The binder covers a surface of a PadR family transcriptional regulator where helices meet strands. The helices offer tyrosines and several positively charged side chains, while the strands carry a glutamate, lysines and a methionine. The binder is a 93-residue helical miniprotein.

Target sequence: MAEEIKEKKCACKGGNLDRFIQPIILLILAEEADTGYGVFKKMGEFSMFRESRPDATGVYRYLRIMEQRELLEQFESREAENKYKMKYRITKEGRECLANWKVTLTAYADAISELVGRMEEKEAKGYQL

Starting binder sequence: MARKLSREELRKLYNKYEEPALSFAQDVIKNIDVSLDELKAKFKKHFENADGALDLILGNPENAIDFAGMIFSGMMEDEDVERFMEKLRKHLQ

The two are predicted to dock like this:
């Protein structure tokens, strides 16, 4: 028997999205403080995670790391009389990090557009992709 | 039985022991139908380095219920949290 790597997810099929988890968490929490479960649910509303959303445990791990880095802080929110939830909110450092992410992601988008454009040029000249 | 802790005291304990609290919650959520004895055993395991807090939490049903609310709120759907907390209250009455 041979264990083969045939069912390994290739990046060409939309894998390798972990680099976007942190800026998405920052974006969600910049709009509104939320629980860890709330962040997990809102991540599923982003099209890039529609079919490959990290599970809740993975999201909680990122939230802890980001809190340790002081990009987020946890607090107790009073939802109603005697009803409380532990929520995360973005910090000043988290907002600065998000602003940096916007610059970085804009550069990625431009680079990706150039790459796709070169592929389209090859197809227009009759090359098989 | 241990004295009733204020909301502020419970919050300070939660903040101090946030890492074990989150680990405990994730462990329990994998099998939310555990018995009270199993729940207590998991709590003691995850909080083994928090001796004083453990005695205060486990030594008063009101403290245990309030602390569990802090731990589990926001870790699953609100309806699931409410159902879990109601079961906990019934067992600790």
């Amino acid at each position: 028997m041979a264990e083969e790597i045939k069912e390994k997810k290739c990046a060409c099929k939309g894998g390798n999205l972990d680099r976007f988890i942190q800026p998405i968490i920052l974006l969600i929490l910049a709009e509104e403080a939320d629980t860890g479960y709330g962040v997990f649910k809102k991540m599923g509303e982003f099209s890039m995670f529609r079919e490959s959303r990290p599970d809740a445990t993975g999201v909680y791990r990122y939230l802890r790391i980001m809190e340790q880095r002081e990009l987020l802080e946890q607090f107790e929110s009073r939802e109603a009389e005697n009803k409380y939830k532990m929520k995360y909110r973005i910090t000043k450092e988290g907002r600065e990090c998000l602003a940096n992410w916007k610059v970085t992601l804009t550069a990625y988008a431009d680079a990706i557009s150039e790459l796709v454009g070169r592929m389209e040029e090859k197809e227009a000249k009759g090359y098989q992709l | 039985m241990a004295r009733k802790l204020s909301r502020e005291e419970l919050r300070k304990l939660y903040n101090k022991y946030e890492e074990p609290a989150l680990s405990f919650a994730q462990d329990v959520i994998k099998n939310i139908d555990v018995s009270l004895d199993e729940l207590k055993a998991k709590f003691k395991k995850h909080f083994e380095n928090a001796d004083g807090a453990l005695d205060l939490i486990l030594g008063n049903p009101e403290n245990a219920i309030d602390f569990a609310g802090m731990i589990f709120s926001g870790m699953m759907e609100d309806e699931d949290v409410e159902r879990f907390m109601e079961k906990l209250r019934k067992h600790l009455q």

None of these binders has been made or tested, and every structure and binding effect is a prediction. Each round alters the current lead, initially the starting binder, and is compared with it.

With glutamate in place of Arg7, in the binder's first helix, predicted binding falls sharply. The arginine forms a salt bridge with the target's Glu76 and rests against its Tyr84, whereas the variant has no reliable docked position. Reversing the charge probably turns attraction into repulsion.

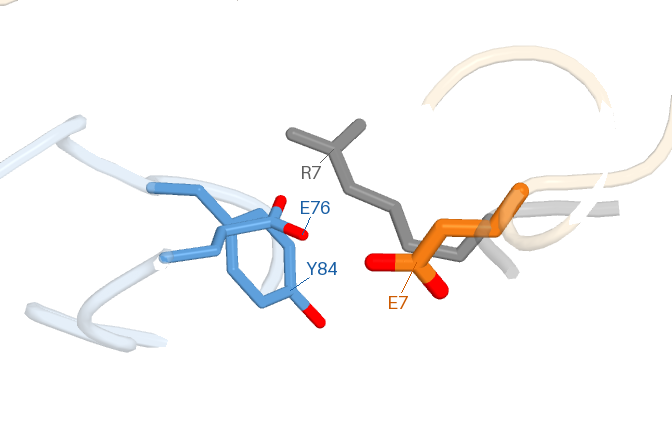
Glutamate (orange) in place of Arg7 (gray), with the target's Glu76 and Tyr84 (blue). In every panel, a dashed line is a polar contact in that particular model; the description keeps to bonds found in a majority of the models.

If you put alanine in place of Arg11, one helical turn along, predicted binding stays about level. Arg11 also pairs with the target's Glu76, while alanine makes no lasting contact, and the binder's Met75 loses its backbone hydrogen bond to the target's Tyr60. This second bridge to Glu76 seems dispensable, though the lead keeps it.

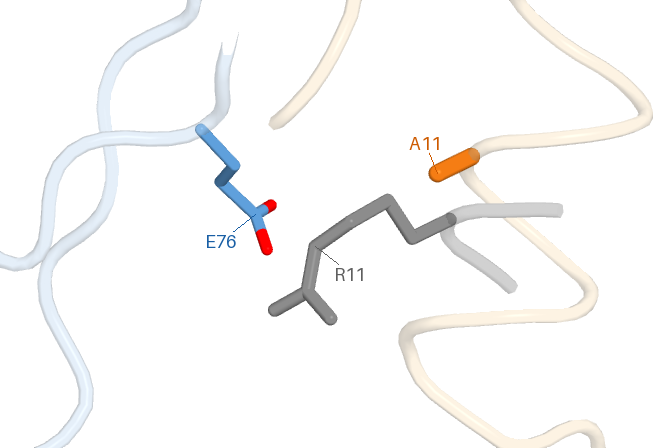
Alanine in place of Arg11, with the target's Glu76.

Introducing histidine in place of Arg11 leaves the computed affinity essentially unchanged. Histidine gives up the target's Glu76 and lies against its Met86, while the binder's Glu77 gains contact with the target's Lys41. Position 11 looks tolerant, and the lead stands.

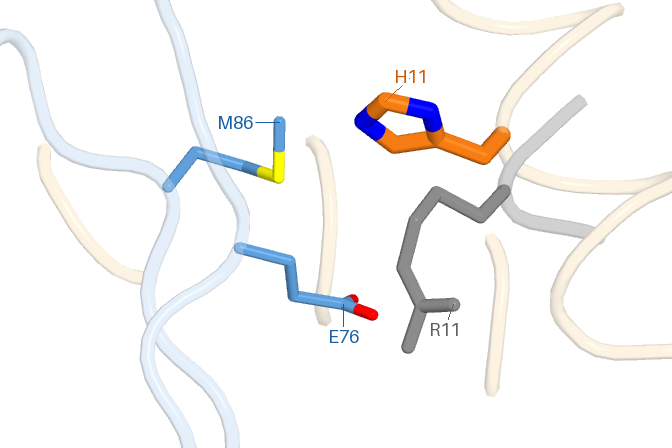
Histidine in place of Arg11, with the target's Glu76 and Met86.

Histidine in place of Gly74, in the loop after the binder's fourth helix, seems to hurt modelled binding badly. Glycine makes a backbone-to-backbone hydrogen bond with the target's Tyr37, and the variant cannot be placed with confidence. So close an approach probably leaves little room for a ring.

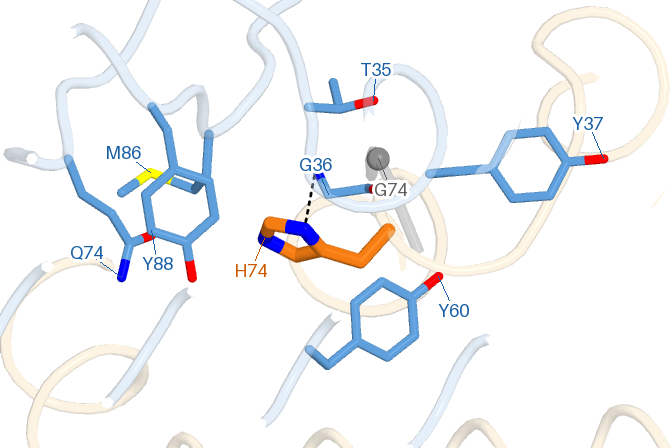
Histidine in place of Gly74, with nearby target residues including Gly36, Tyr37 and Tyr60.

Carrying tryptophan in place of Glu77, in the same loop, the modelled complex appears far less stable than the current lead. Glutamate lies against the target's Tyr37, hydrogen-bonds to it and pairs with its Lys41. The variant's docking is uncertain, perhaps because the large ring is hard to accommodate.

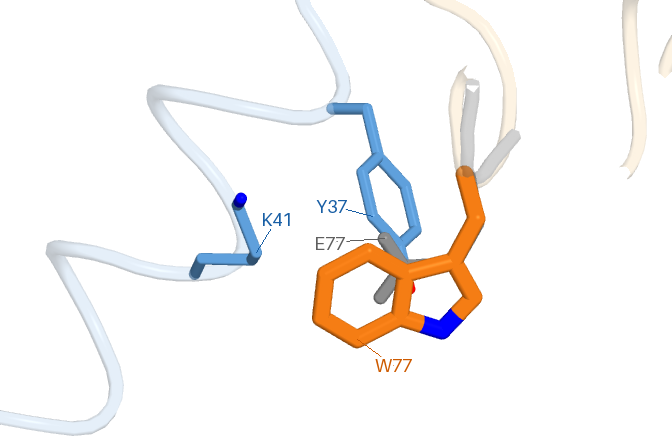
Tryptophan in place of Glu77, with the target's Tyr37 and Lys41.

With valine in place of Glu77, predicted binding falls. Valine still touches the target's Tyr37 but makes neither the hydrogen bond nor the salt bridge. The cost could come from those losses or from how a branched residue suits the loop.

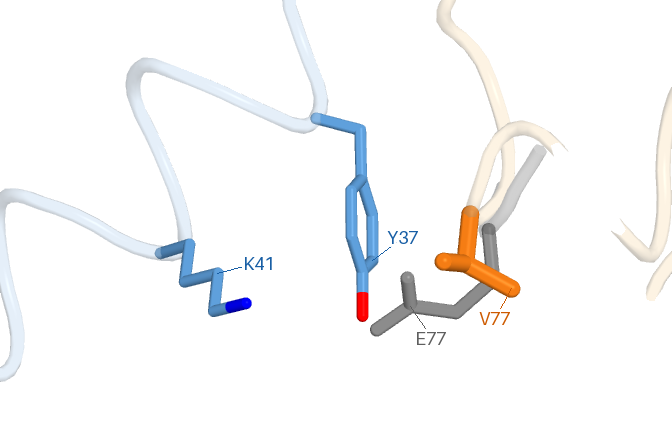
Valine in place of Glu77, with the target's Tyr37 and Lys41.

If you put threonine in place of Tyr14 and phenylalanine in place of Met76, predicted binding drops steeply. Tyr14, in the first helix, hydrogen-bonds to the target's Gln74 and leans on its Met86, while the loop residue Met76 only grazes the target's Tyr37. No dependable complex emerges, and either change could be responsible.

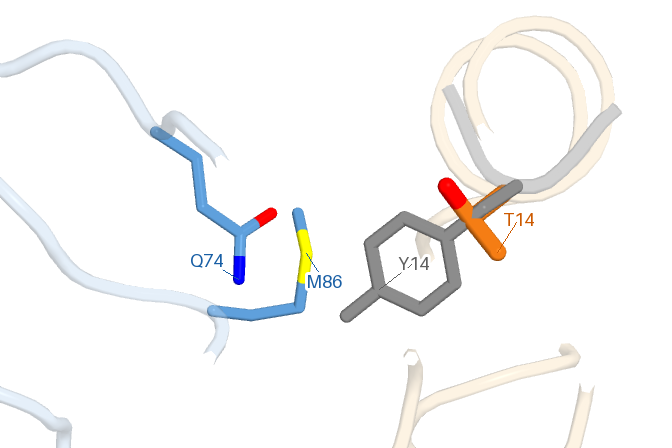
Threonine in place of Tyr14, overlaid on the earlier design's pose, with the target's Gln74 and Met86.

Introducing tyrosine in place of Arg7 greatly lowers the computed affinity, and leaves the docking unresolved. A ring might lie against the target's Tyr84, but it cannot form arginine's salt bridge with Glu76. Bulk alone seems insufficient here.

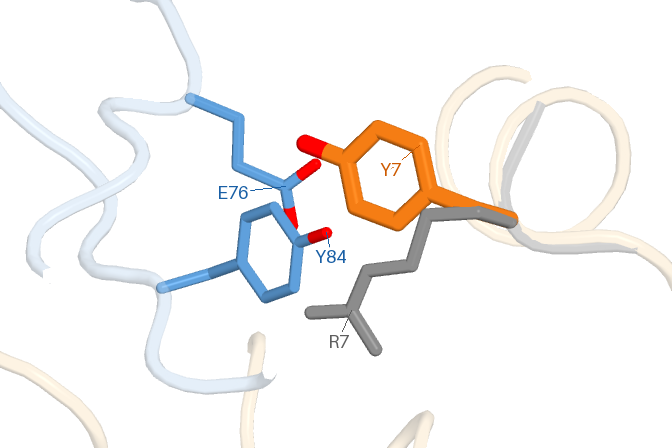
Tyrosine in place of Arg7, overlaid on the earlier design's pose, with the target's Glu76 and Tyr84.

Histidine in place of Met70, together with glutamine in place of Asp78, seems very damaging to modelled binding. Met70, in the fourth helix, brushes the target's Glu76 and Met86, and Asp78, in the fifth, pairs with its Lys85. Glutamine removes that charge, but the variant's placement is unreliable and the two effects cannot be separated.

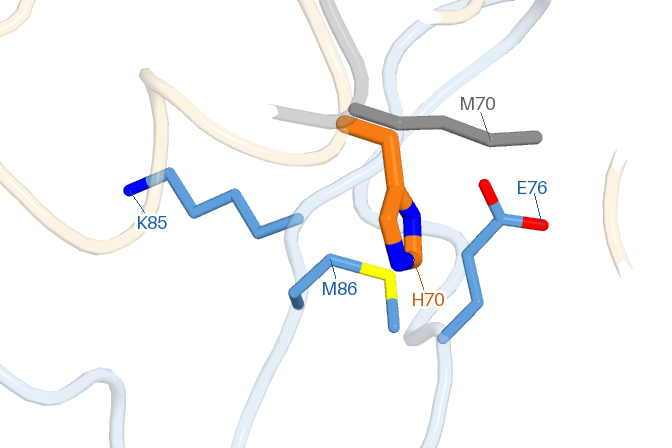
Histidine in place of Met70, overlaid on the earlier design's pose, with the target's Glu76, Lys85 and Met86.

Carrying alanine in place of Glu18, the modelled complex appears more stable than the current lead. This first-helix glutamate sits near the target's Glu67, which shares its charge. Alanine only skims the target's Arg64, so the gain probably comes from relieving repulsion. This design becomes the lead.

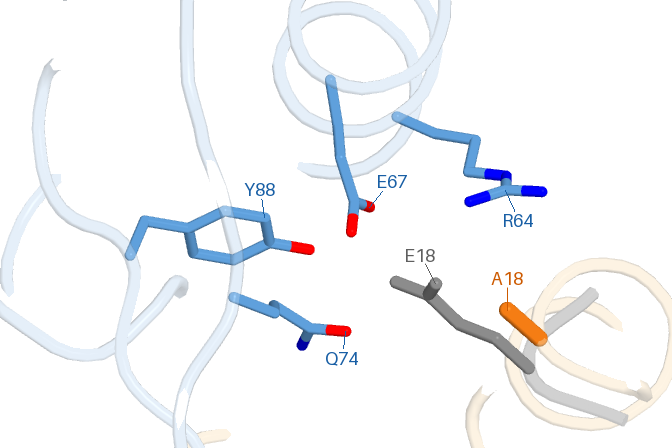
Alanine in place of Glu18, with the target's Arg64, Glu67, Gln74 and Tyr88.

With lysine in place of Arg7 and asparagine in place of Glu77, predicted binding falls sharply. The old residues bridge to the target's Glu76 and Lys41 respectively, and the variant finds no convincing position. Lysine keeps its position's charge and asparagine does not, but neither can be singled out.

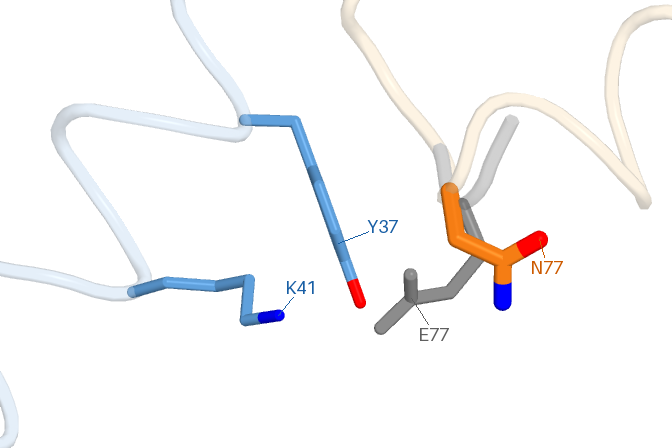
Asparagine in place of Glu77, with the target's Tyr37 and Lys41.

If you put isoleucine in place of Leu22, in the first helix, predicted binding goes down. Leucine nestles against the target's Tyr60 and Arg64, while isoleucine makes only glancing contact with these and Tyr88. The binder's Gln26 gains contact with Tyr60, but its Glu19 loses a salt bridge to Arg64. Branching nearer the backbone seems to fit less well.

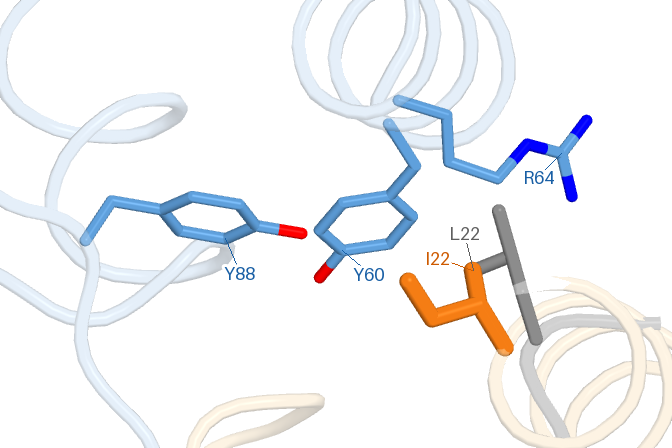
Isoleucine in place of Leu22, with the target's Tyr60, Arg64 and Tyr88.

Introducing aspartate in place of Glu19 raises the computed affinity, and the change is carried forward. Both acids bridge from the first helix to the target's Arg64, so the contacts do not explain the gain. Possibly the shorter side chain gives up less freedom on binding.

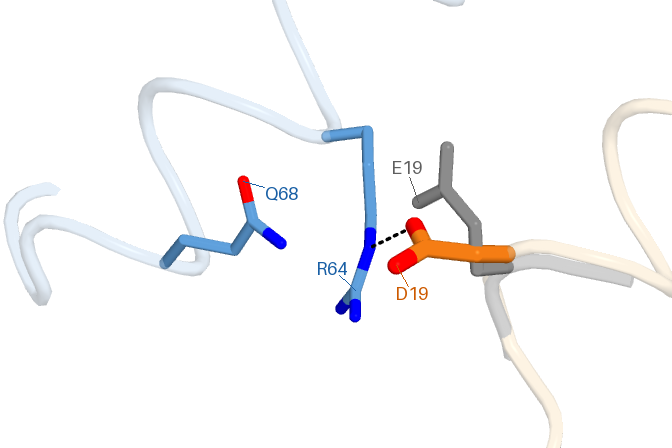
Aspartate in place of Glu19, with the target's Arg64 and Gln68.

Glycine in place of Arg7 seems to hurt modelled binding severely, with no trustworthy docking. Nothing remains to reach the target's Glu76 or Tyr84, and glycine may also loosen the helix. Acidic, aromatic and absent side chains all fare poorly here, suggesting that arginine's own contacts matter.

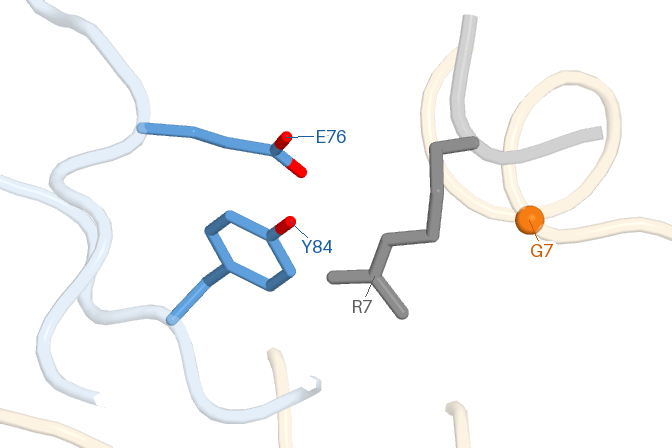
Glycine in place of Arg7, with the target's Glu76 and Tyr84.

Carrying glutamate in place of Gln26 and proline in place of Ile32, the modelled complex appears more stable than the current lead. Gln26, in the first helix, touches the target's Thr57 and hydrogen-bonds to its backbone. Glutamate keeps the touch and trades the hydrogen bond for close contact and a salt bridge with the target's Arg61. Loop position 32 has no persistent target contact either way. The new bridge is a plausible cause, but proline could act through the fold, and both changes enter the lead.

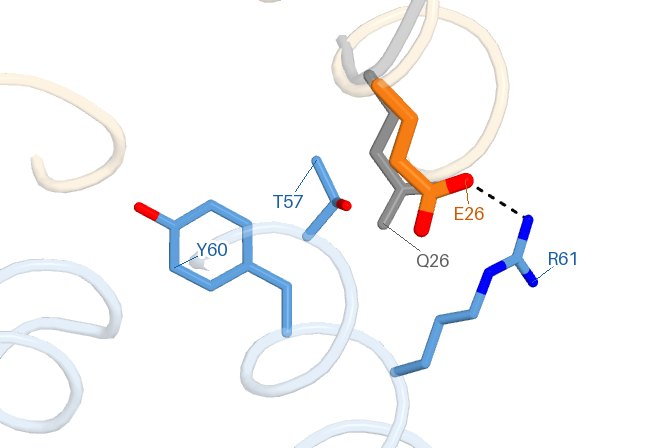
Glutamate in place of Gln26, with the target's Thr57, Tyr60 and Arg61.

With lysine in place of Ala18, predicted binding rises. Where alanine hardly reaches the target's Arg64, lysine runs alongside Arg64 and Glu67, forms a salt bridge with Glu67 and hydrogen-bonds to the target's Gln74. These gains apparently outweigh the like charge of Arg64, and lysine joins the lead.

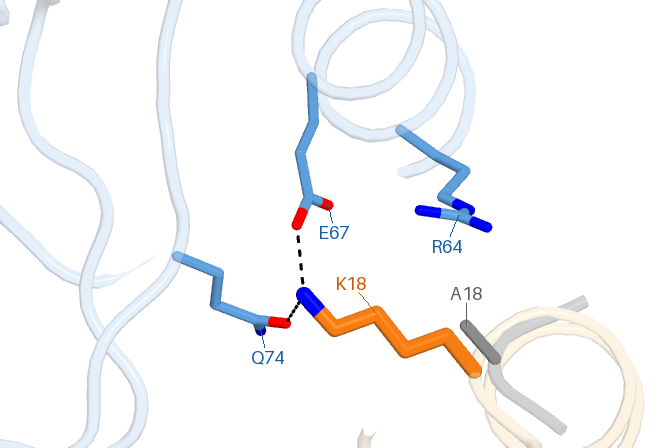
Lysine in place of Ala18, with the target's Arg64, Glu67 and Gln74.

If you put phenylalanine in place of Lys18, predicted binding drops steeply. The ring touches the target's Arg64 but loses Glu67 and Gln74. The binder's Tyr14, Leu22 and Glu26 also lose packing against the target's Gln74, Arg64 and Arg61 respectively, so the rigid ring may disturb how the whole helix sits.

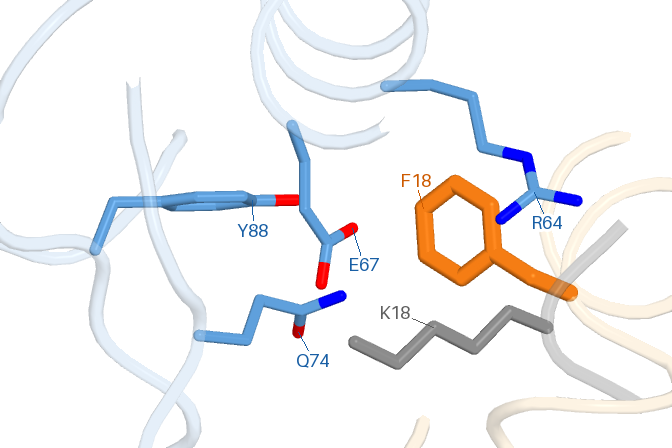
Phenylalanine in place of Lys18, with the target's Arg64, Glu67, Gln74 and Tyr88.

Introducing proline in place of Glu77 leaves the computed affinity about the same, and the lead keeps glutamate. Like valine, proline touches the target's Tyr37 without the hydrogen bond or the bridge to Lys41, so those contacts are not indispensable. Proline may compensate by stiffening the loop, though the lead has also changed since valine was tried.

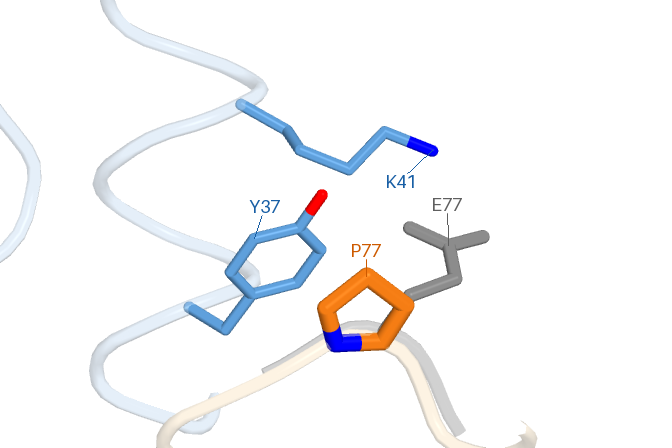
Proline in place of Glu77, with the target's Tyr37 and Lys41.

The best design overall carries Lys18, Asp19, Glu26 and Pro32. It is predicted to bind far better than the starting binder, with a confidently modelled interface.

Final binder sequence: MARKLSREELRKLYNKYKDPALSFAEDVIKNPDVSLDELKAKFKKHFENADGALDLILGNPENAIDFAGMIFSGMMEDEDVERFMEKLRKHLQ

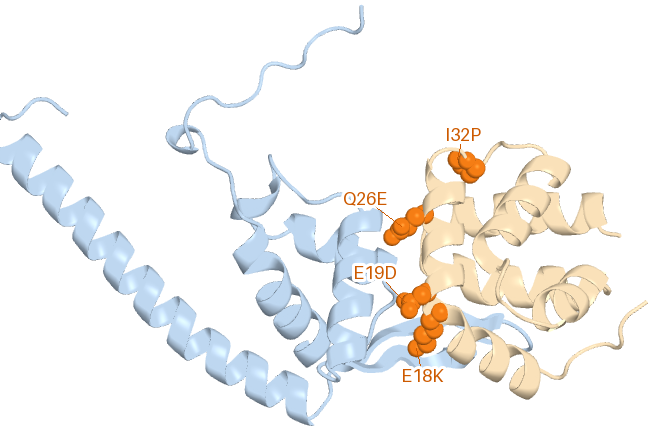
The final complex, with the target pale blue, the binder pale orange and the side chains that differ from the start as orange spheres.

Against this target, the predictions favor a first helix whose charges complement the surface beneath it. That means arginine at binder position 7 for the target's Glu76, lysine at 18 for its Glu67 and Gln74, and aspartate at 19 for its Arg64. Glutamate at 26 suits the target's Arg61, though it is tried only alongside Pro32. Leucine fits at 22, and position 11 is forgiving.

In the binder's loop, the predictions favor glycine at 74 and glutamate or proline at 77, both next to the target's Tyr37. The binder's Tyr14, Ser73, Met75, Asp78 and Glu82 complete the interface, the two acids pairing with the target's Lys85 and Lys83, but none is changed on its own. The predictions argue against replacing Arg7, against glutamate at 18, isoleucine at 22 or valine at 77, and against aromatic rings at 18, 74 and 77.